Student: The target is a GIY-YIG domain-containing protein from candidate division TM6 bacterium GW2011_GWE2_41_16, possibly just one domain of it: MFYVYVLKSLSFPDQIYVGFTNDVEQRFAAHNAGNSPHTKKYRPWTLEFYACFRNEKSAFEFEKYLKSCSGRAFMIKRLL

The starting binder is a 116-residue nanobody: QVQLVESGGGLVQPGGRLRLSCAASGFTFSDSIMQWYRQSPGTERELVAAIKVETGKADYGDSVKGRFTISRDNAKTTVYLEMNSLKPEDTATYYCSAIAKLRIYWGRGTQVTVSS

Predicted starting complex, target first:
């Protein structure tokens, strides 16, 4: 199974992170443990949304979409 | 039900030391990330230290490296923060936090005051 997830910083509410993984529990824990330099300084992170896909390509395309301008607008308006 | 109970806070002079404890229950301790955060009035919560309970691997905020040590006791399901060489800027409410499964849990906090 493949996951696309959205994190929001508790301390910096404007900071949103979109990621892709095959293990959302491990990845969420890793971000909050400081194992990712991109997200380390905005800890702690809350998990706002995740979606599970059988198809890896579908998950990858959804991540790309959420990172686009239109996807970001959708995410802010509908997911967050 | 998850519970995180901090203790060991208090008033201490600059250069002093304290040891904070966080007793944890209601989740699988060995699978968790345990953390200490702190917050002063008018500021955002700041990471102080984190430990992956399974491995004992620790990480520290830049402002406390070399002065603070996080550790755990698996038998007591307890996390500690040894604070040495305390400075007035370390004054804050210190919060224990646990990451288990897809959730982050918070304790009620313990006050640490460093002042002459």
């Amino acid at each position: 199974m493949f996951y696309v997830y959205v994190l929001k910083s508790l301390s910096f509410p404007d900071q949103i992170y979109v990621g892709f993984t095959n293990d959302v529990e491990q990845r969420f824990a890793a971000h909050n443990a400081g194992n990712s330099p991109h997200t380390k300084k905005y800890r702690p992170w809350t998990l706002e949304f995740y979606a599970c896909f059988r198809n890896e390509k579908s998950a990858f395309e959804f991540e790309k979409y959420l990172k686009s301008c239109s996807g970001r607008a959708f995410m802010i308006k509908r997911l967050l | 039900q998850v519970q995180l109970v901090e203790s060991g806070g208090g008033l201490v002079q600059p250069g002093g030391r304290l040891r904070l404890s966080c007793a944890a229950s209601g989740f699988t301790f060995s699978d968790s990330i345990m953390q200490w955060y702190r917050q002063s009035p008018g500021t955002e919560r700041e990471l102080v230290a984190a430990i992956k309970v399974e491995t004992g691997k620790a990480d520290y905020g830049d402002s406390v490296k070399g002065r603070f040590t996080i550790s755990r006791d698996n038998a007591k399901t307890t996390v500690y923060l040894e604070m040495n060489s305390l400075k007035p800027e370390d004054t804050a409410t210190y919060y224990c936090s646990a990451i288990a499964k897809l959730r982050i849990y918070w304790g009620r906090g313990t006050q640490v005051t460093v002042s002459s």

Where do they meet?

Tutor: The target's site includes a helical face with V24, E25, F28, A29, N32 and A33, loop residues such as L10, K40, R43 and P44, and strand residues W45, T46, L47 and Y50. The nanobody covers it with both CDR loops and framework. Numbering runs sequentially along each chain, not by an antibody scheme. All structures and binding effects here come from evaluating computed models, not from measurement.

Student: The starting design is our first template. What about K to S at position 52 and E to K at 54, in CDR2, with K to G at 101, in CDR3? Only K101 reaches the target, brushing its E25 and F28.

Tutor: This mutant is predicted to strengthen binding and becomes the template. G101 brushes the same residues, while S52 and K54 make no lasting contact, so the contacts don't explain the gain.

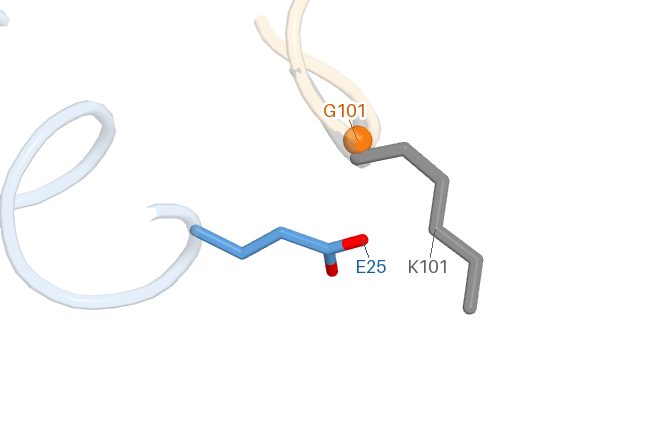
K to G at position 101 beside target E25, with old side chains in gray, new in orange and target residues in blue. These views use one predicted model apiece and draw its polar contacts as dashes; the text follows the consensus of the predictions, so the two can differ.

Student: Next come I to Y at position 33 in CDR1, K to Y at 57 in CDR2, and L to W at 102 in CDR3. I33 rests on target A29 and A33, K57 grazes target N35, and L102 nestles among target V24, E25, L47 and Y50.

Tutor: They are predicted to weaken binding greatly, and no reliable bound arrangement emerges. Aromatic rings may be too large for the packed positions, though no single mutation can be blamed.

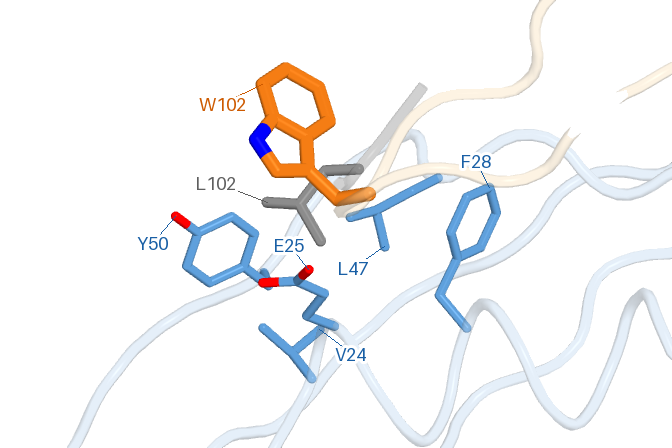
L to W at position 102, with target V24, E25, F28, L47 and Y50.

Student: And D to S at position 31 in CDR1, with V to A at 53 and A to T at 58 in CDR2? None of the old residues consistently touches the target.

Tutor: These are predicted to be tolerated without gain, so the template stays. The new residues also lack steady contacts, which probably explains the indifference.

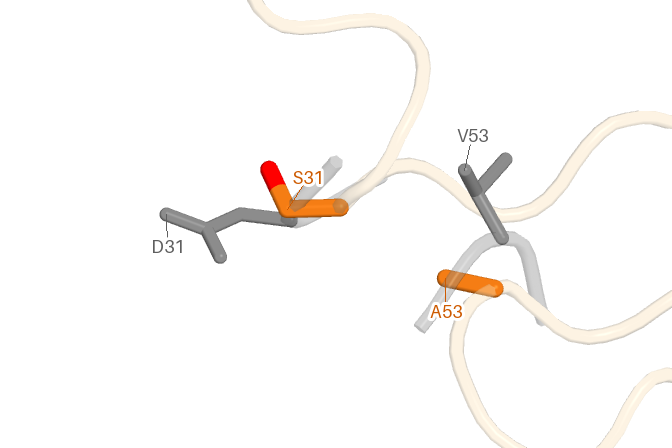
D to S at position 31 and V to A at 53, with no target residue near enough to draw.

Student: What of I to Y at both positions 33 and 99, with L to V at 102? I99, in CDR3, lies against target F28, A29 and N32, and the others pack as before.

Tutor: The combination is predicted to be severely damaging, leaving the nanobody's placement uncertain. The tyrosines may crowd the helix, and the shorter valine may leave a gap.

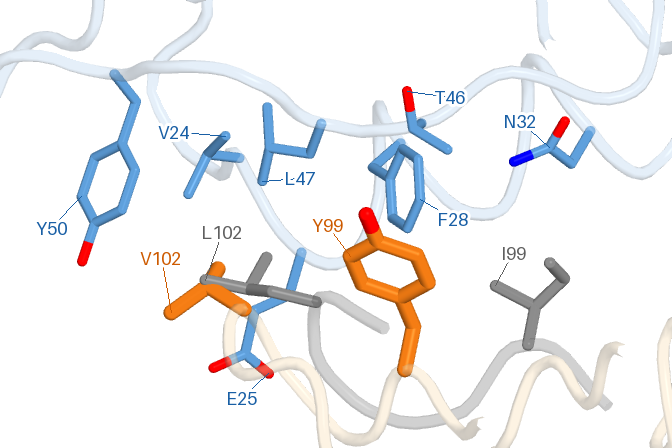
L to V at position 102 and I to Y at 99, with target residues including F28, N32, L47 and Y50.

Student: What about R to G at position 103 alone? This CDR3 arginine only skims target F28.

Tutor: Binding is predicted to stay about the same, and the mutation isn't kept. Glycine still skims that ring, suggesting that the arginine side chain adds little.

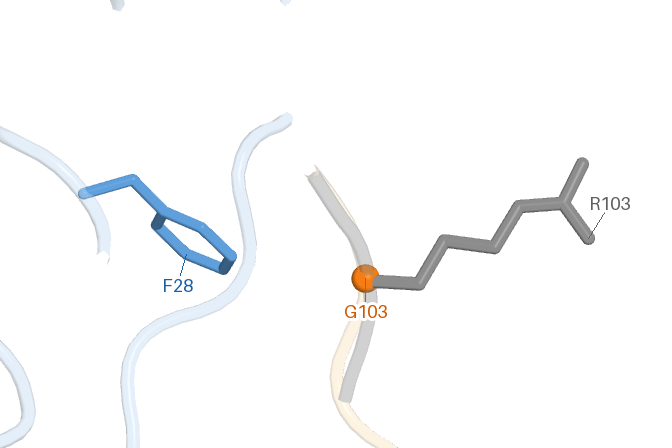
R to G at position 103, near target F28.

Student: Now take I to T at both positions 33 and 99, with R to L at 103. Both isoleucines lie on the target helix, and the arginine is at the edge of target F28.

Tutor: This mutant is predicted to boost binding greatly and becomes the template. Both threonines retain the packing and add hydrogen bonds, T33 to the backbone of target A29 and T99 to target N32. L103 only grazes target F28. Binder A50 now meets target A33, while binder Q35 and R45 lose their hydrogen bonds to target N32 and S11, respectively, and L102 stops packing against target V24. Threonine branches like isoleucine but is smaller and carries a hydroxyl, which plausibly suits a close approach to a partly polar helix. Still, this mutant alone cannot apportion the credit.

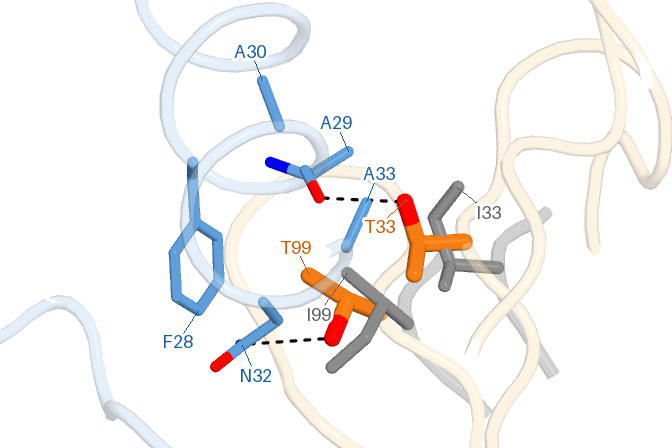
I to T at positions 99 and 33, with target F28, A29, A30, N32 and A33.

Student: What follows from T to L at position 99, G to K at 101 and I to T at 104? T99 bonds to target N32, G101 brushes target E25 and F28, and I104, in CDR3, lightly touches target F28, N32, P44, W45 and T46.

Tutor: They are predicted to diminish binding sharply, with no dependable model of the complex. Leucine cannot supply threonine's side-chain hydrogen bond, and position 104 loses nonpolar surface; either could matter.

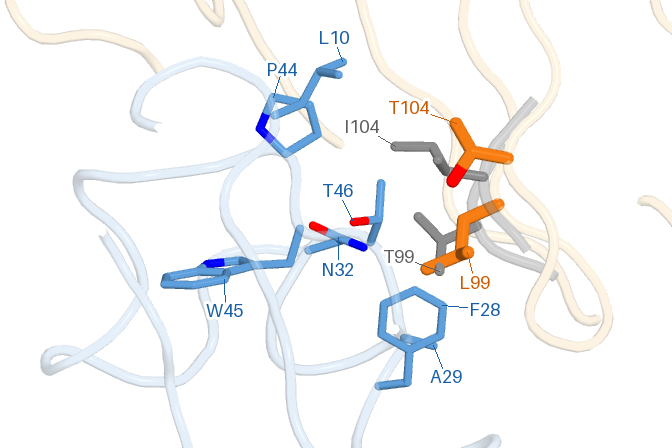
T to L at position 99 and I to T at 104, with target residues including F28, N32 and P44.

Student: How about Q to L at position 35, A to E at 50 and G to R at 101? Q35, in CDR1, now just grazes target N32; A50, in CDR2, sits against target A33; and G101 borders target E25 and F28.

Tutor: This set is predicted to be very damaging, and no clear binding mode remains. One possible cause is a charged glutamate forced into space that suits a methyl group.

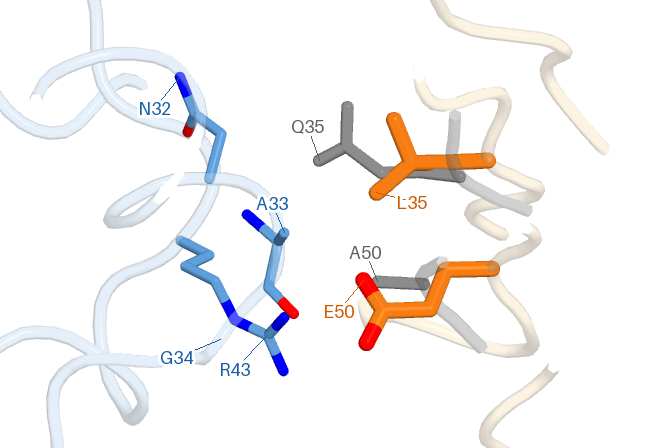
A to E at position 50 and Q to L at 35, with target N32, A33, G34 and R43.

Student: And D to F at position 31, Q to T at 35 and G to R at 101? All touch the target lightly, with D31 now near its A29.

Tutor: The mutant is predicted to weaken binding. F31 and T35 keep the light contacts, R101 gains a backbone hydrogen bond with target E25, and L102 regains target V24. These contacts don't explain the loss, and they show that added contacts need not improve a design.

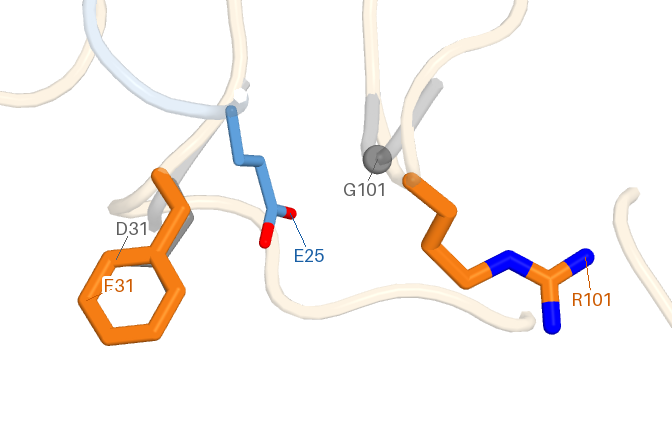
G to R at position 101 and D to F at 31, with target E25.

Student: What does T to V at position 33 do? The threonine lies against target A29 and A33 and bonds to the former's backbone.

Tutor: It is predicted to be tolerated, with little change, and the template keeps threonine. Valine preserves the packing without the hydrogen bond, so a compact shape seems to matter more here than the hydroxyl.

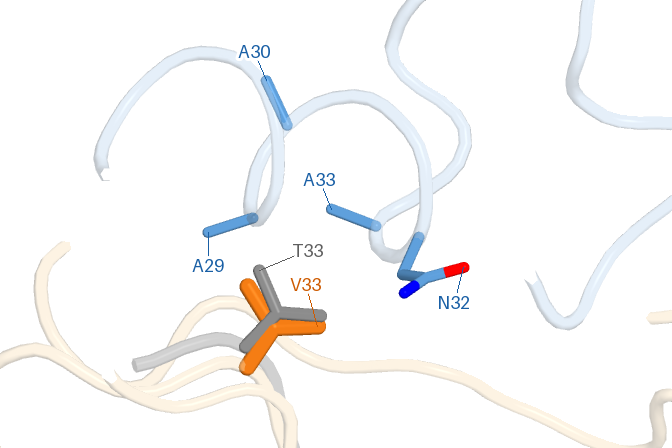
T to V at position 33, with target A29, A30, N32 and A33.

Student: And T to S at position 99, where threonine contacts target F28, A29 and N32 and bonds to the last?

Tutor: That is predicted to diminish binding drastically, leaving no trustworthy contacts to read. Serine keeps a hydroxyl but lacks the methyl group, which probably provides packing or holds the hydroxyl in place.

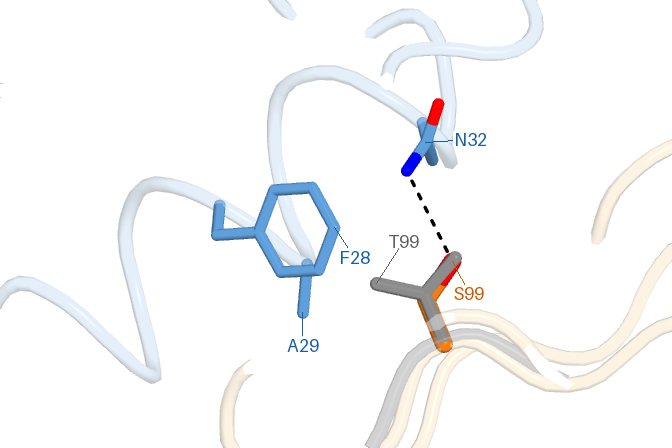
T to S at position 99, with target F28, A29 and N32.

Student: Consider D to E at position 59, L to H at 102 and I to F at 104. D59, in CDR2, forms salt bridges with target K40 and R43; L102 rests on target E25, L47 and Y50; and I104 loosely touches the patch around target P44.

Tutor: Together they are predicted to weaken binding greatly, and the model finds no convincing fit. A longer acid could misalign the salt bridges, or either ring could disturb CDR3 packing.

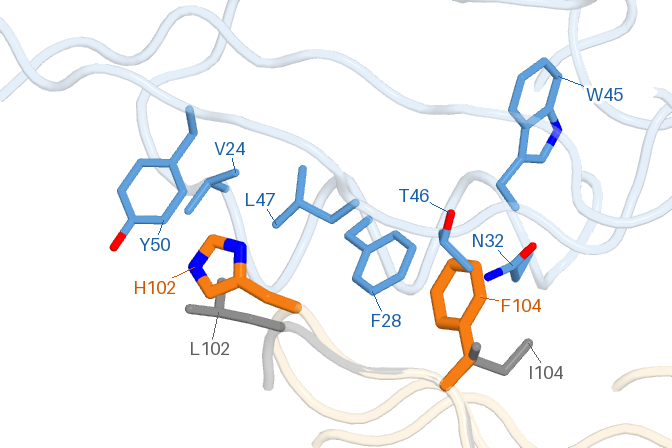
L to H at position 102 and I to F at 104, overlaid on the template's pose, with target residues including F28, W45, L47 and Y50.

Student: What about I to S at position 104 alone, given those loose contacts?

Tutor: It is predicted to diminish binding. Serine no longer reaches target P44 or T46, and binder T99 loses its packing against target N32. A larger nonpolar side chain here may help seat the loop.

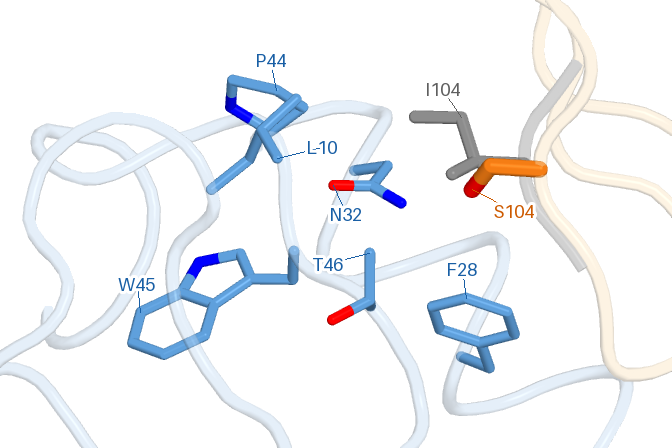
I to S at position 104, with target L10, F28, N32, P44, W45 and T46.

Student: Next are A to W at position 50, K to T at 57 and L to R at 102. The old residues meet target A33, target N35 lightly, and target E25, L47 and Y50, respectively.

Tutor: The mutant is predicted to be highly damaging, with no settled placement. Tryptophan may not fit alanine's space, and arginine may suit the largely nonpolar patch poorly despite target E25 nearby.

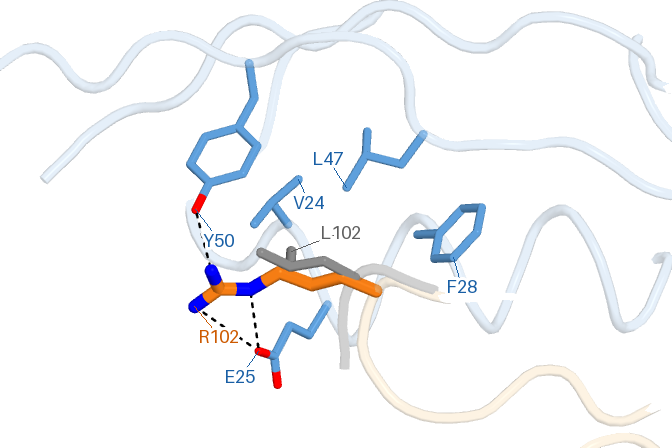
L to R at position 102, with target V24, E25, F28, L47 and Y50.

Student: And Q to T at position 35, A to L at 50 and L to H at 102? Q35 grazes target N32, while A50 and L102 pack as just described.

Tutor: These are predicted to weaken binding severely, and the interface can't be modelled reliably. Bulk at 50 and polarity at 102 are plausible causes, but neither is isolated.

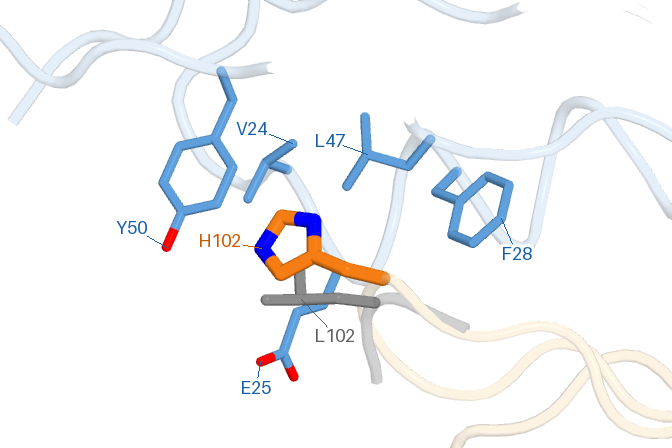
L to H at position 102, overlaid on the template's pose, with target V24, E25, F28, L47 and Y50.

Student: What happens with just D to N at position 59, the partner of target K40 and R43?

Tutor: It is predicted to diminish binding greatly. Asparagine forms hydrogen bonds to target R43 and the backbone of target A33, but the salt bridges are gone. Since the size hardly changes, the negative charge is probably what counts.

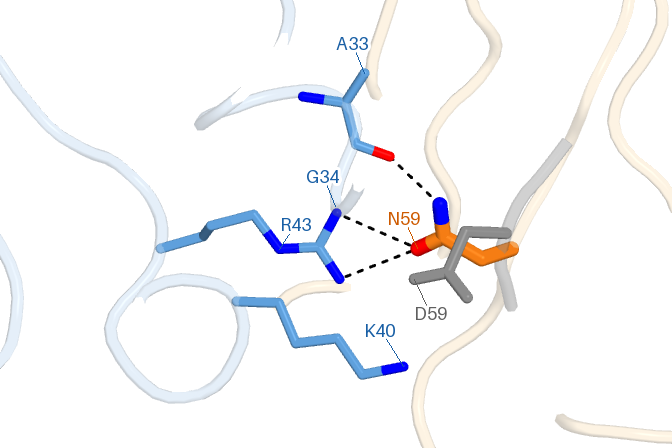
D to N at position 59, with target A33, G34, K40 and R43.

Student: How does T to F at position 99 fare, replacing the threonine against target F28, A29 and N32?

Tutor: Phenylalanine is predicted to be strongly damaging and yields no credible complex. Its ring cannot keep threonine's hydrogen bond and probably crowds the helix.

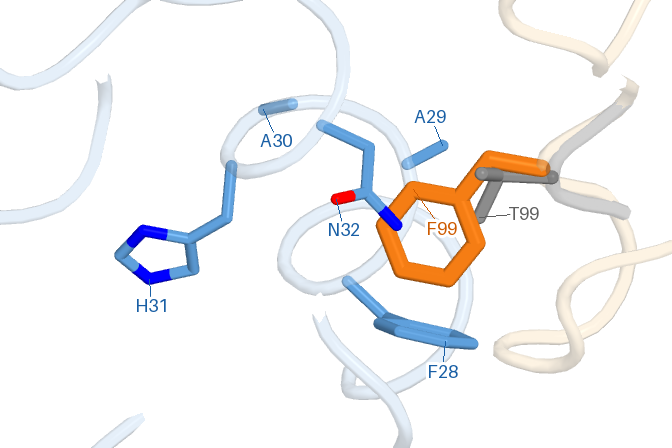
T to F at position 99, overlaid on the template's pose, with target F28, A29, A30, H31 and N32.

Student: And I to L at position 104? Isoleucine only skims target F28, N32, P44, W45 and T46.

Tutor: The mutation is predicted to be advantageous and joins the template. Leucine settles against target P44. It is the same size as isoleucine but branches farther from the backbone, which may turn glancing touches into a closer fit.

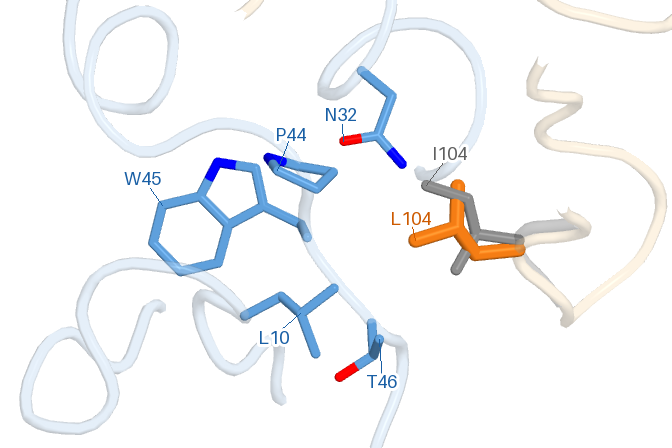
I to L at position 104, with target L10, N32, P44, W45 and T46.

Student: What about L to W at position 104, where leucine now rests on target P44?

Tutor: Tryptophan is predicted to weaken binding sharply, with no well-defined docking, so leucine stays. The double ring likely exceeds the available room.

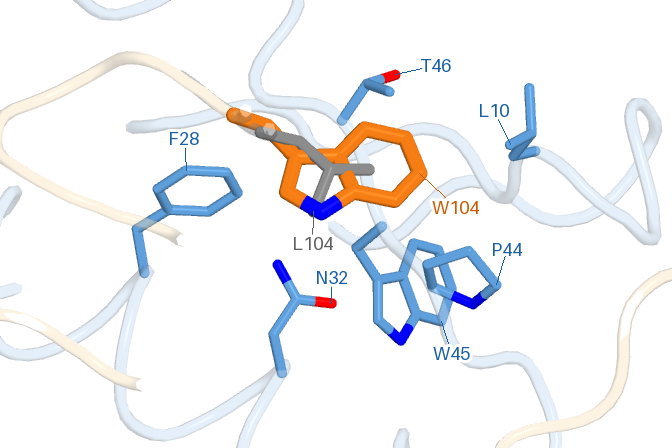
L to W at position 104, with target L10, F28, N32, P44, W45 and T46.

Student: Which design is best overall?

Tutor: The current template: QVQLVESGGGLVQPGGRLRLSCAASGFTFSDSTMQWYRQSPGTERELVAAISVKTGKADYGDSVKGRFTISRDNAKTTVYLEMNSLKPEDTATYYCSATAGLLLYWGRGTQVTVSS

It carries I to T at positions 33 and 99, K to S at 52, E to K at 54, K to G at 101, R to L at 103 and I to L at 104. Together these are predicted to strengthen binding greatly over the start, with a confidently modelled interface.

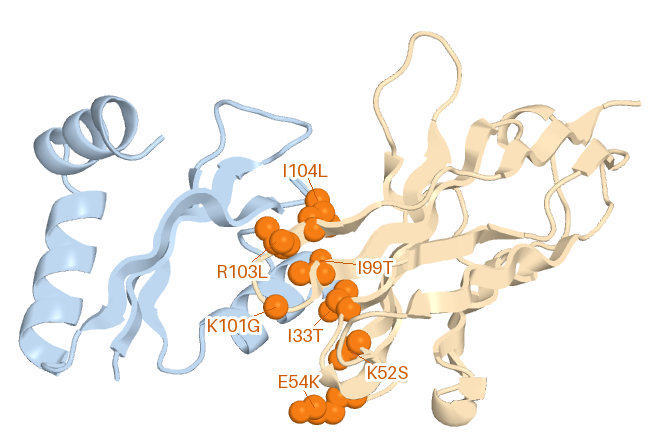
The final complex, with the target pale blue, the binder pale orange and side chains that differ from the start as orange spheres.

Student: So what does this target want from a binder?

Tutor: The predictions favor compact, branched side chains against the helix: threonine or valine at binder position 33, and threonine at 99, where it both packs and bonds to target N32. They favor aspartate at 59, facing target K40 and R43, and leucine at 104, against target P44.

The best design also keeps a small A50 against target A33 and a nonpolar L102 against target E25, L47 and Y50, although their replacements appear only alongside other mutations. The binder's framework residues Y37, L47 and W106, never varied, cover target L10, R43 and P44 between them.

The predictions argue against removing the charge at 59, and against serine or a large ring at 99 or 104. Less directly, they disfavor bulk at 33 and 50, and rings or charge at 102. Close fit seems to matter more on this surface than added size.